Substitutions in an antibody Fv against a DUF2171 domain-containing protein from Thermaceae

Target sequence (residues cited without a prefix): MHWQTIDQYEDFQLGTEIVWLSSDGVLRGSISEMAQSPEGTVFWLSCAPFWVKPEAVRHAAAHWKASSFSQPPTHP

Starting Fv (heavy chain H: and light chain L:, each numbered sequentially): VH: EVQLQQSGPELVKPGASVKISCKASGYTSTEDTMNWVKQSHGKNLEWIGLIQASLDYARYNQKFKGKATLTVDKSSRTAYMELLSLTSEDSAVYYCARTQYGKVGMDVWGAGTTVTVSS VL: DIQMTQTTSSLSASLGDRVTISCRASQDIENNLHWYQQKPDGTVNLLIFYTSNLHSGVPSRFSGSGSGTDYSLTISNLEQEDIATYFCQQDYGTGATFGGGTKLEIK

Nothing here has been assayed; all structures and effects on binding are model predictions.

1. The binder is modified through H:Q52N and H:T99V, and its predicted affinity falls. In the starting design, the first baseline, H:Q52 of CDR-H2 lies against F50 and W51 and hydrogen-bonds to the W51 backbone, while H:T99 of CDR-H3 touches F50. The shorter asparagine may not reach that backbone, but the variant cannot be placed reliably on the target, and neither substitution can be singled out.

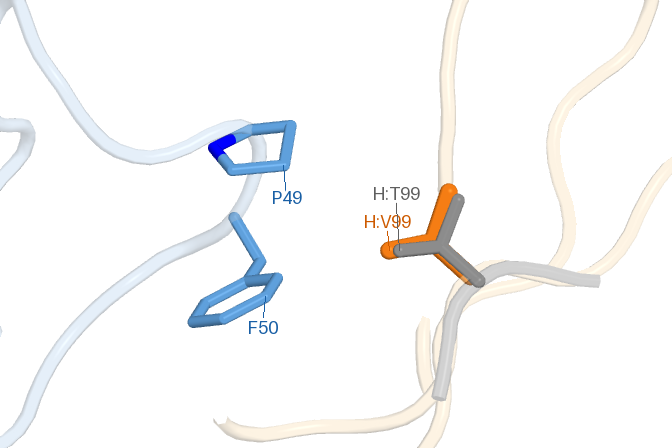
H:T99V beside P49 and F50, with the old side chain in gray, the new one in orange and target residues in blue. Dashes in these pictures mark polar contacts in a single prediction; a bond that most other predictions lack is treated as absent in the text.

2. For H:L55W with H:K103N, the computed outcome is negative for binding. In the baseline, H:L55 of CDR-H2 nestles against W3, V42 and W51, and H:K103 of CDR-H3 forms a salt bridge with D24. Tryptophan may be too bulky for the leucine's place, and asparagine lacks the charge for the bridge. Both explanations are tentative, since the modelled binding geometry is uncertain.

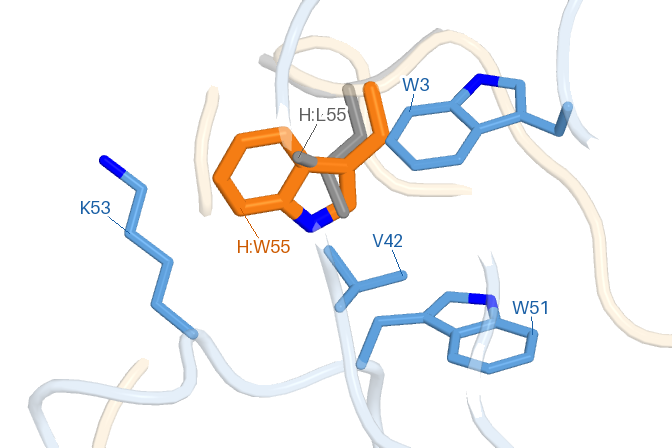
H:L55W near target residues W3, V42, W51 and K53.

3. The complex bearing L:L54R is likely about as tight as the baseline. Neither leucine nor arginine at this CDR-L2 position makes lasting contact with the target, which probably explains why an added charge matters so little. The starting design is retained.

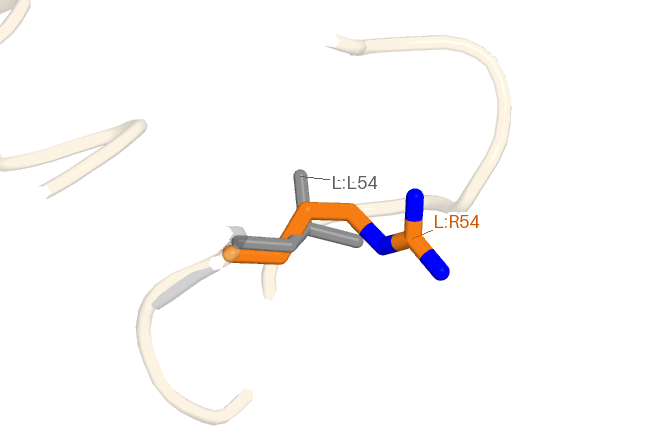
L:L54R, with no target residue near enough to draw.

4. With H:L50Y and L:G93P, the binding outlook is likely neutral. The tyrosine in CDR-H2 keeps the leucine's contact with W44 and also reaches F50. In CDR-L3, proline rests on S46 but loses the hydrogen bonds that the glycine backbone makes to W44 and S46; proline has no amide hydrogen to donate. H:K103 gains contact with S23, while H:Q52 slips off the F50 and W51 rings and H:Y57 off W3. Gains and losses may cancel, and neither substitution is kept.

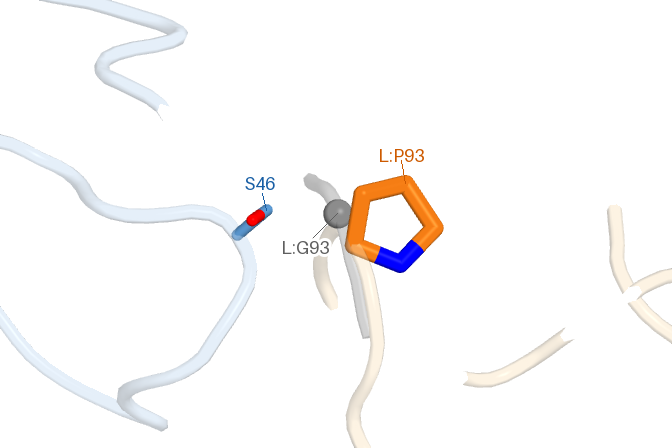
L:G93P next to target residue S46.

5. Taken alone, H:T99V counts as a predicted gain for binding. Valine replaces the threonine hydroxyl with a methyl group, and the modelled contact moves from F50 to P49. H:Q52 loses touch with F50, and L:D91 with P49. A nonpolar side chain of the same size plausibly suits this proline and phenylalanine loop better. This variant becomes the baseline, and it points to H:Q52N as the likely liability in variant 1.

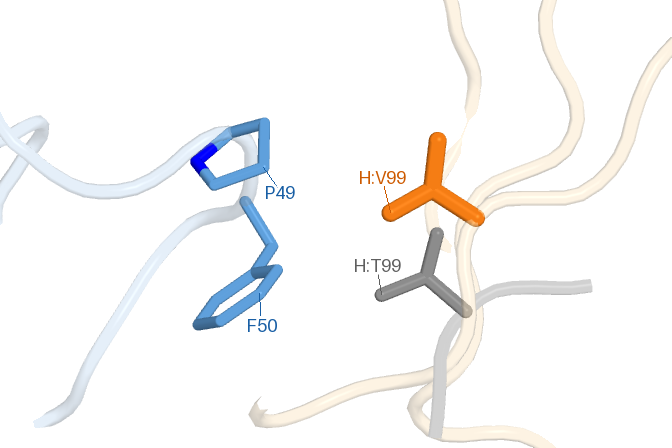
H:T99V beside target residues P49 and F50.

6. Bearing L:T94N, the binder is expected to hold the target with roughly unchanged strength. Threonine and asparagine at this CDR-L3 position both merely graze S32 and W44, so the exchange of small polar side chains seems to have little to act on. It is not carried forward.

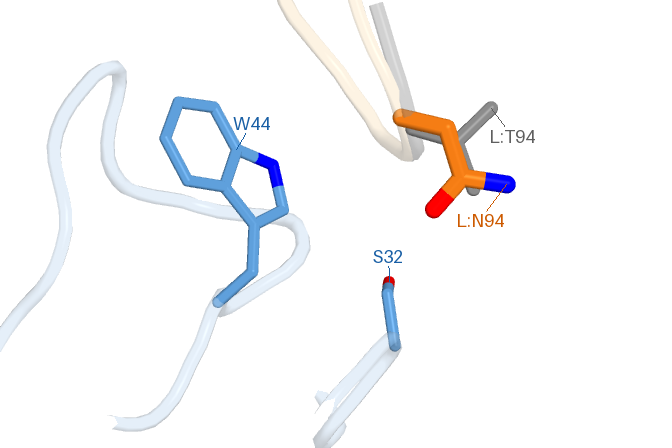
L:T94N near target residues S32 and W44.

7. The binder is modified through H:T33A and H:Q100E, and its predicted affinity rises sharply. Alanine in CDR-H1 keeps the threonine's contact with F50, and glutamate in CDR-H3 only brushes that ring, as glutamine does. The contacts change elsewhere: H:E31 forms a salt bridge with K53, H:Y101 hydrogen-bonds to the K53 backbone, and H:K103 gains contact with S23 while losing its bridge to D24. A smaller residue beside F50 may let the loops settle closer, and added negative charge may favor the approach of K53, but the credit cannot be divided. Both substitutions join the baseline.

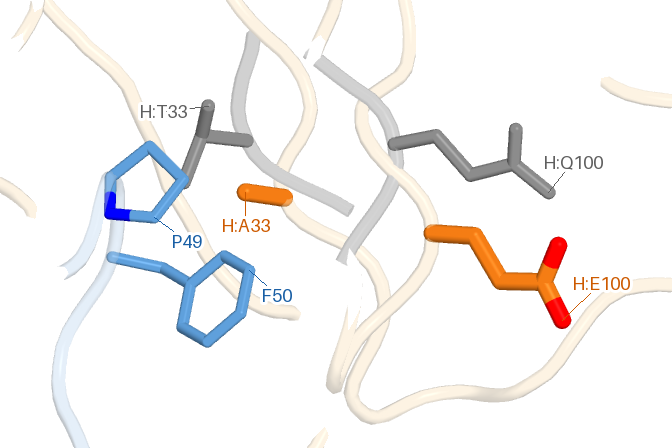
H:T33A and H:Q100E with target residues P49 and F50.

8. For H:L55S with L:D91L, the computed outcome is strongly negative for binding. Serine preserves the backbone hydrogen bond and contact with W3 but no longer reaches V42 or W51. The CDR-L3 leucine touches A48 as well as P49, which the aspartate contacts in this baseline. H:V99 and H:K103 also pick up contacts with P49 and D24, respectively. Leaving the hydrophobic patch around H:L55 unfilled is a plausible cause, although removal of the aspartate may contribute.

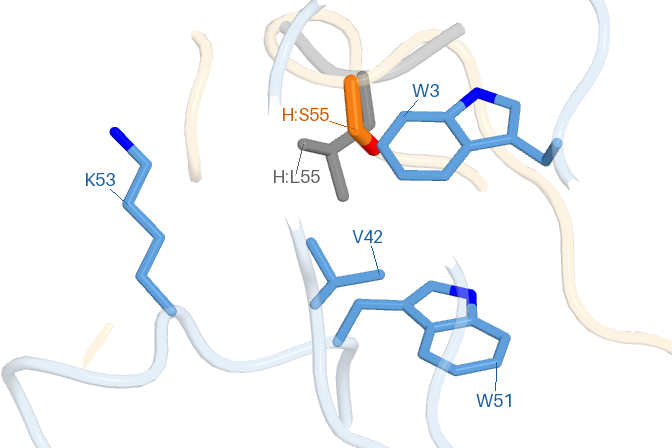
H:L55S near target residues W3, V42, W51 and K53.

9. The complex bearing H:Y57F and H:Y101F is likely looser than the baseline. Each substitution removes a hydroxyl. The CDR-H2 ring still lies against W3, A35, V42 and W51, and the CDR-H3 ring against F50, but the hydrogen bond from H:Y101 to the K53 backbone disappears. The bridge from H:E31 to K53 and the contact of H:K103 with S23 also go, while H:Q52 regains F50. The weakened hold on K53 suggests a role for the H:Y101 hydroxyl, though it is not tested alone.

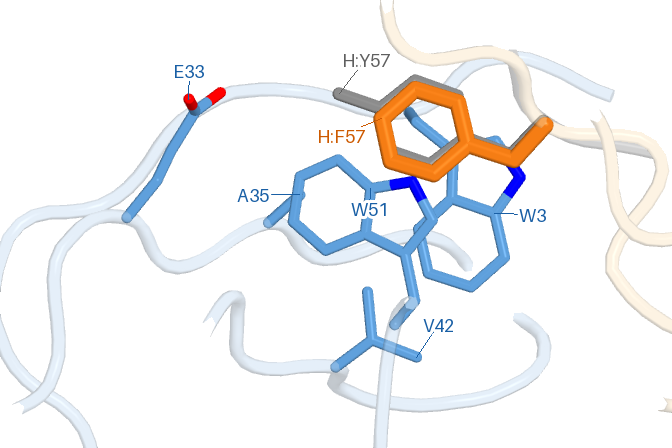
H:Y57F among target residues W3, E33, A35, V42 and W51.

10. With H:E31Q, H:R59L and L:N32A, the binding outlook is likely negative. Neutral glutamine in CDR-H1 gives up the salt bridge with K53. Leucine in CDR-H2 keeps the arginine's contact with W44 but loses W51 and the salt bridge with E33. Alanine in CDR-L1 drops the asparagine's faint contacts with L27 and C47. In addition, H:L55 loses its hydrogen bond to W3, and H:Y57 leaves A35 and V42. New contacts with F50, V52 and D24 apparently do not compensate for the lost charge pairs and packing.

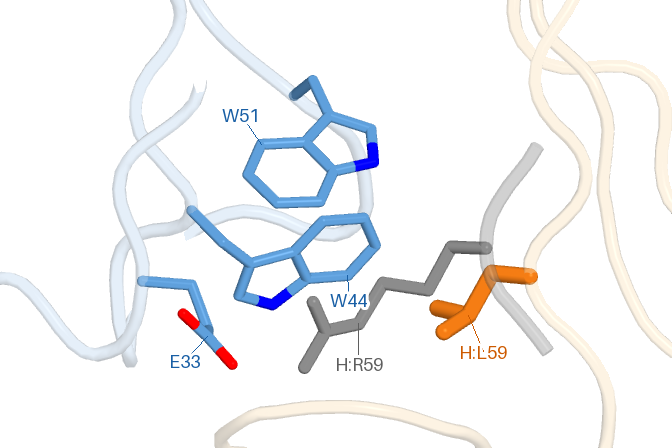
H:R59L beside target residues E33, W44 and W51.

11. On its own, H:R59I counts as a predicted loss for binding. Like leucine, isoleucine touches W44 but neither pairs with E33 nor reaches W51. L:T94 moves against W44, and H:Y57 loses V42. This single substitution supports the inference that arginine serves two purposes here: its long side chain lies along the tryptophans, and its charged tip meets the glutamate.

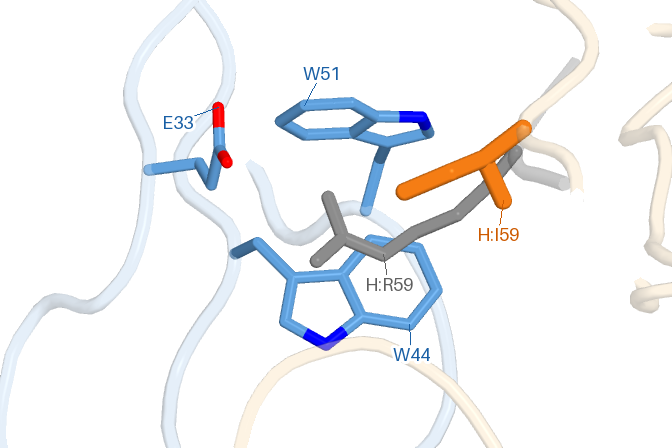
H:R59I beside target residues E33, W44 and W51.

12. Bearing H:E100K, H:G102N and L:Y50S, the binder is expected to hold the target less strongly. Lysine, like glutamate, scarcely meets F50. Asparagine in CDR-H3 keeps the glycine's backbone pairing with S23 and adds a hydrogen bond to that residue, whereas serine in CDR-L2 loses the tyrosine's contact with L27. H:K103 recovers its bridge to D24, but H:Y101 releases the K53 backbone. Either the charge reversal or the missing aromatic ring could account for the decline.

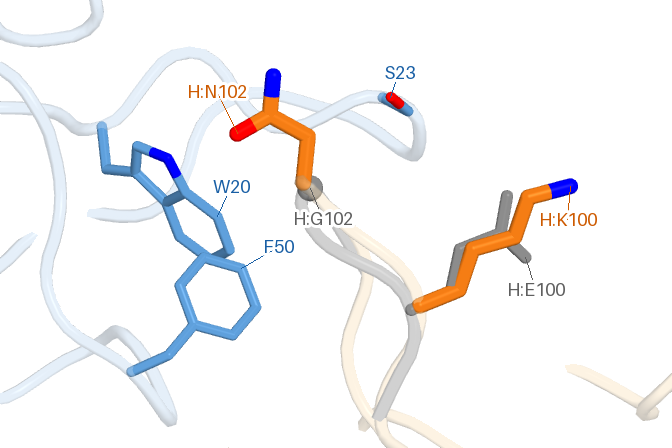
H:G102N and H:E100K with target residues W20, S23 and F50.

13. The binder is modified through H:A58K and H:E100F, and its predicted affinity falls. Lysine in CDR-H2 loses the alanine's slight contact with W51, and phenylalanine engages F50 no better than glutamate does. The CDR-H2 loop appears to shift: H:L55 meets E39 and loses its hydrogen bond to W3, while H:Y57 trades A35 and V42 for W44. H:K103 also touches D24. Disturbed packing or the more positive net charge may be responsible; the contacts at the substituted positions explain little.

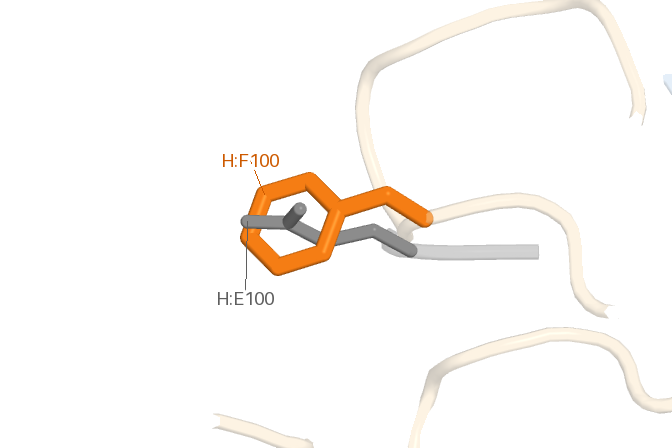
H:E100F, with no target residue within drawing range.

14. For H:E31D, H:M34I and L:Y92S together, the computed outcome is positive for binding. Aspartate preserves the salt bridge with K53, and neither methionine nor isoleucine in CDR-H1 steadily touches the target. Serine in CDR-L3 only skims S46, on which the tyrosine rests in the baseline. Meanwhile L:N32 gains a hydrogen bond to the C47 backbone, and both L:Y50 and the framework residue L:F49 reach F69. Removing the bulky ring may let the light chain sit closer, although no substitution is isolated. All three enter the baseline.

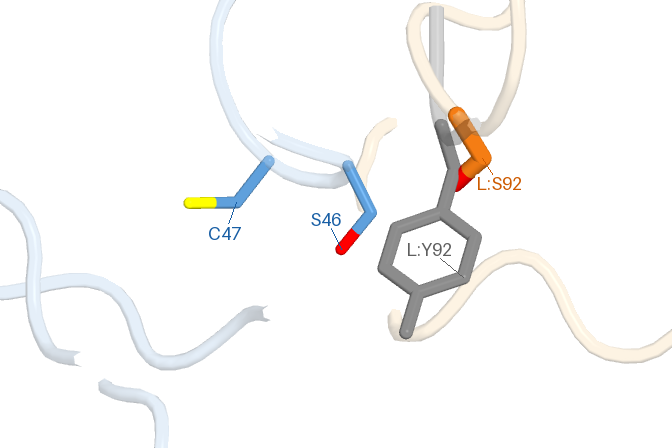
L:Y92S beside target residues S46 and C47.

15. The complex bearing H:Q52Y, H:Y57F and L:S92F is likely much looser than the baseline. No dependable arrangement emerges for it, so the explanation rests on the old contacts. A tyrosine replacing H:Q52 may crowd W51 and forfeit the hydrogen bond to its backbone. H:Y57F removes a hydroxyl from the ring lying on W3, A35, V42 and W51, and L:S92F restores bulk beside S46. Their separate effects are unknown, and none is kept.

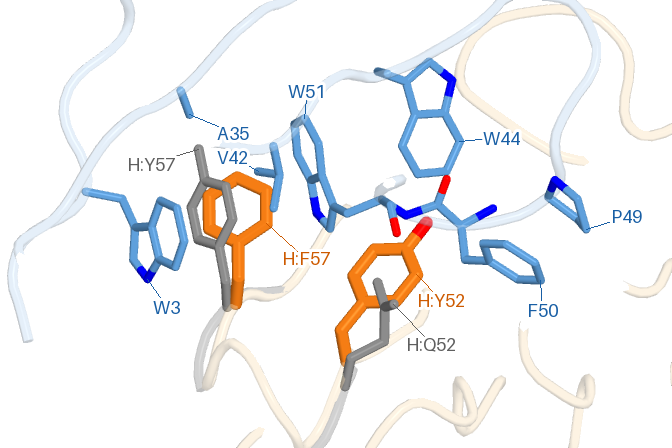
H:Y57F and H:Q52Y laid onto the earlier design's pose, with target residues including W3, V42, W44, F50 and W51.

The best design overall is variant 14, which carries H:E31D, H:T33A, H:M34I, H:T99V, H:Q100E and L:Y92S. It is predicted to bind far better than the starting Fv, with a confidently modelled interface.

Final sequence: VH: EVQLQQSGPELVKPGASVKISCKASGYTSTDDAINWVKQSHGKNLEWIGLIQASLDYARYNQKFKGKATLTVDKSSRTAYMELLSLTSEDSAVYYCARVEYGKVGMDVWGAGTTVTVSS VL: DIQMTQTTSSLSASLGDRVTISCRASQDIENNLHWYQQKPDGTVNLLIFYTSNLHSGVPSRFSGSGSGTDYSLTISNLEQEDIATYFCQQDSGTGATFGGGTKLEIK

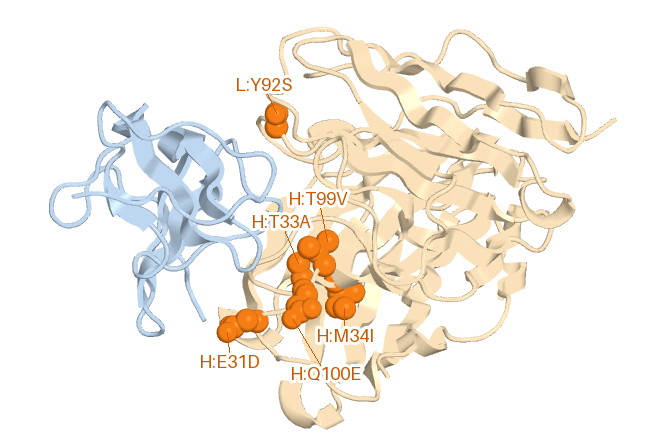
The whole final complex, with the target in pale blue, the binder in pale orange and side chains that differ from the start as orange spheres.

For this target, the predictions favor close nonpolar packing flanked by matched charges. The P49 and F50 loop suits compact nonpolar side chains. The clearest case is H:V99, which rests on F50 in the final model, and H:A33 probably fits the same pattern. The patch formed by W3, A35, V42 and W51 is served by the medium-sized H:L55 and the aromatic H:Y57, with H:Q52 bonding to the W51 backbone. Around this core, the models favor arginine at H:R59 for E33, W44 and W51, an acid at H:D31 for K53, and the H:Y101 hydroxyl for the K53 backbone. The acidic H:E100 and small L:S92 each belong to an improved combination, while L:F49 and L:Y50 supply rings for F69.

The predictions argue most directly against replacing H:R59 with a branched hydrophobic residue. On the evidence of combined substitutions, they also discourage shortening or enlarging H:Q52 or H:L55, giving up the polar contacts to K53, and removing the acid at H:E100. The substitutions tried at the peripheral L:L54 and L:T94 offer no predicted benefit.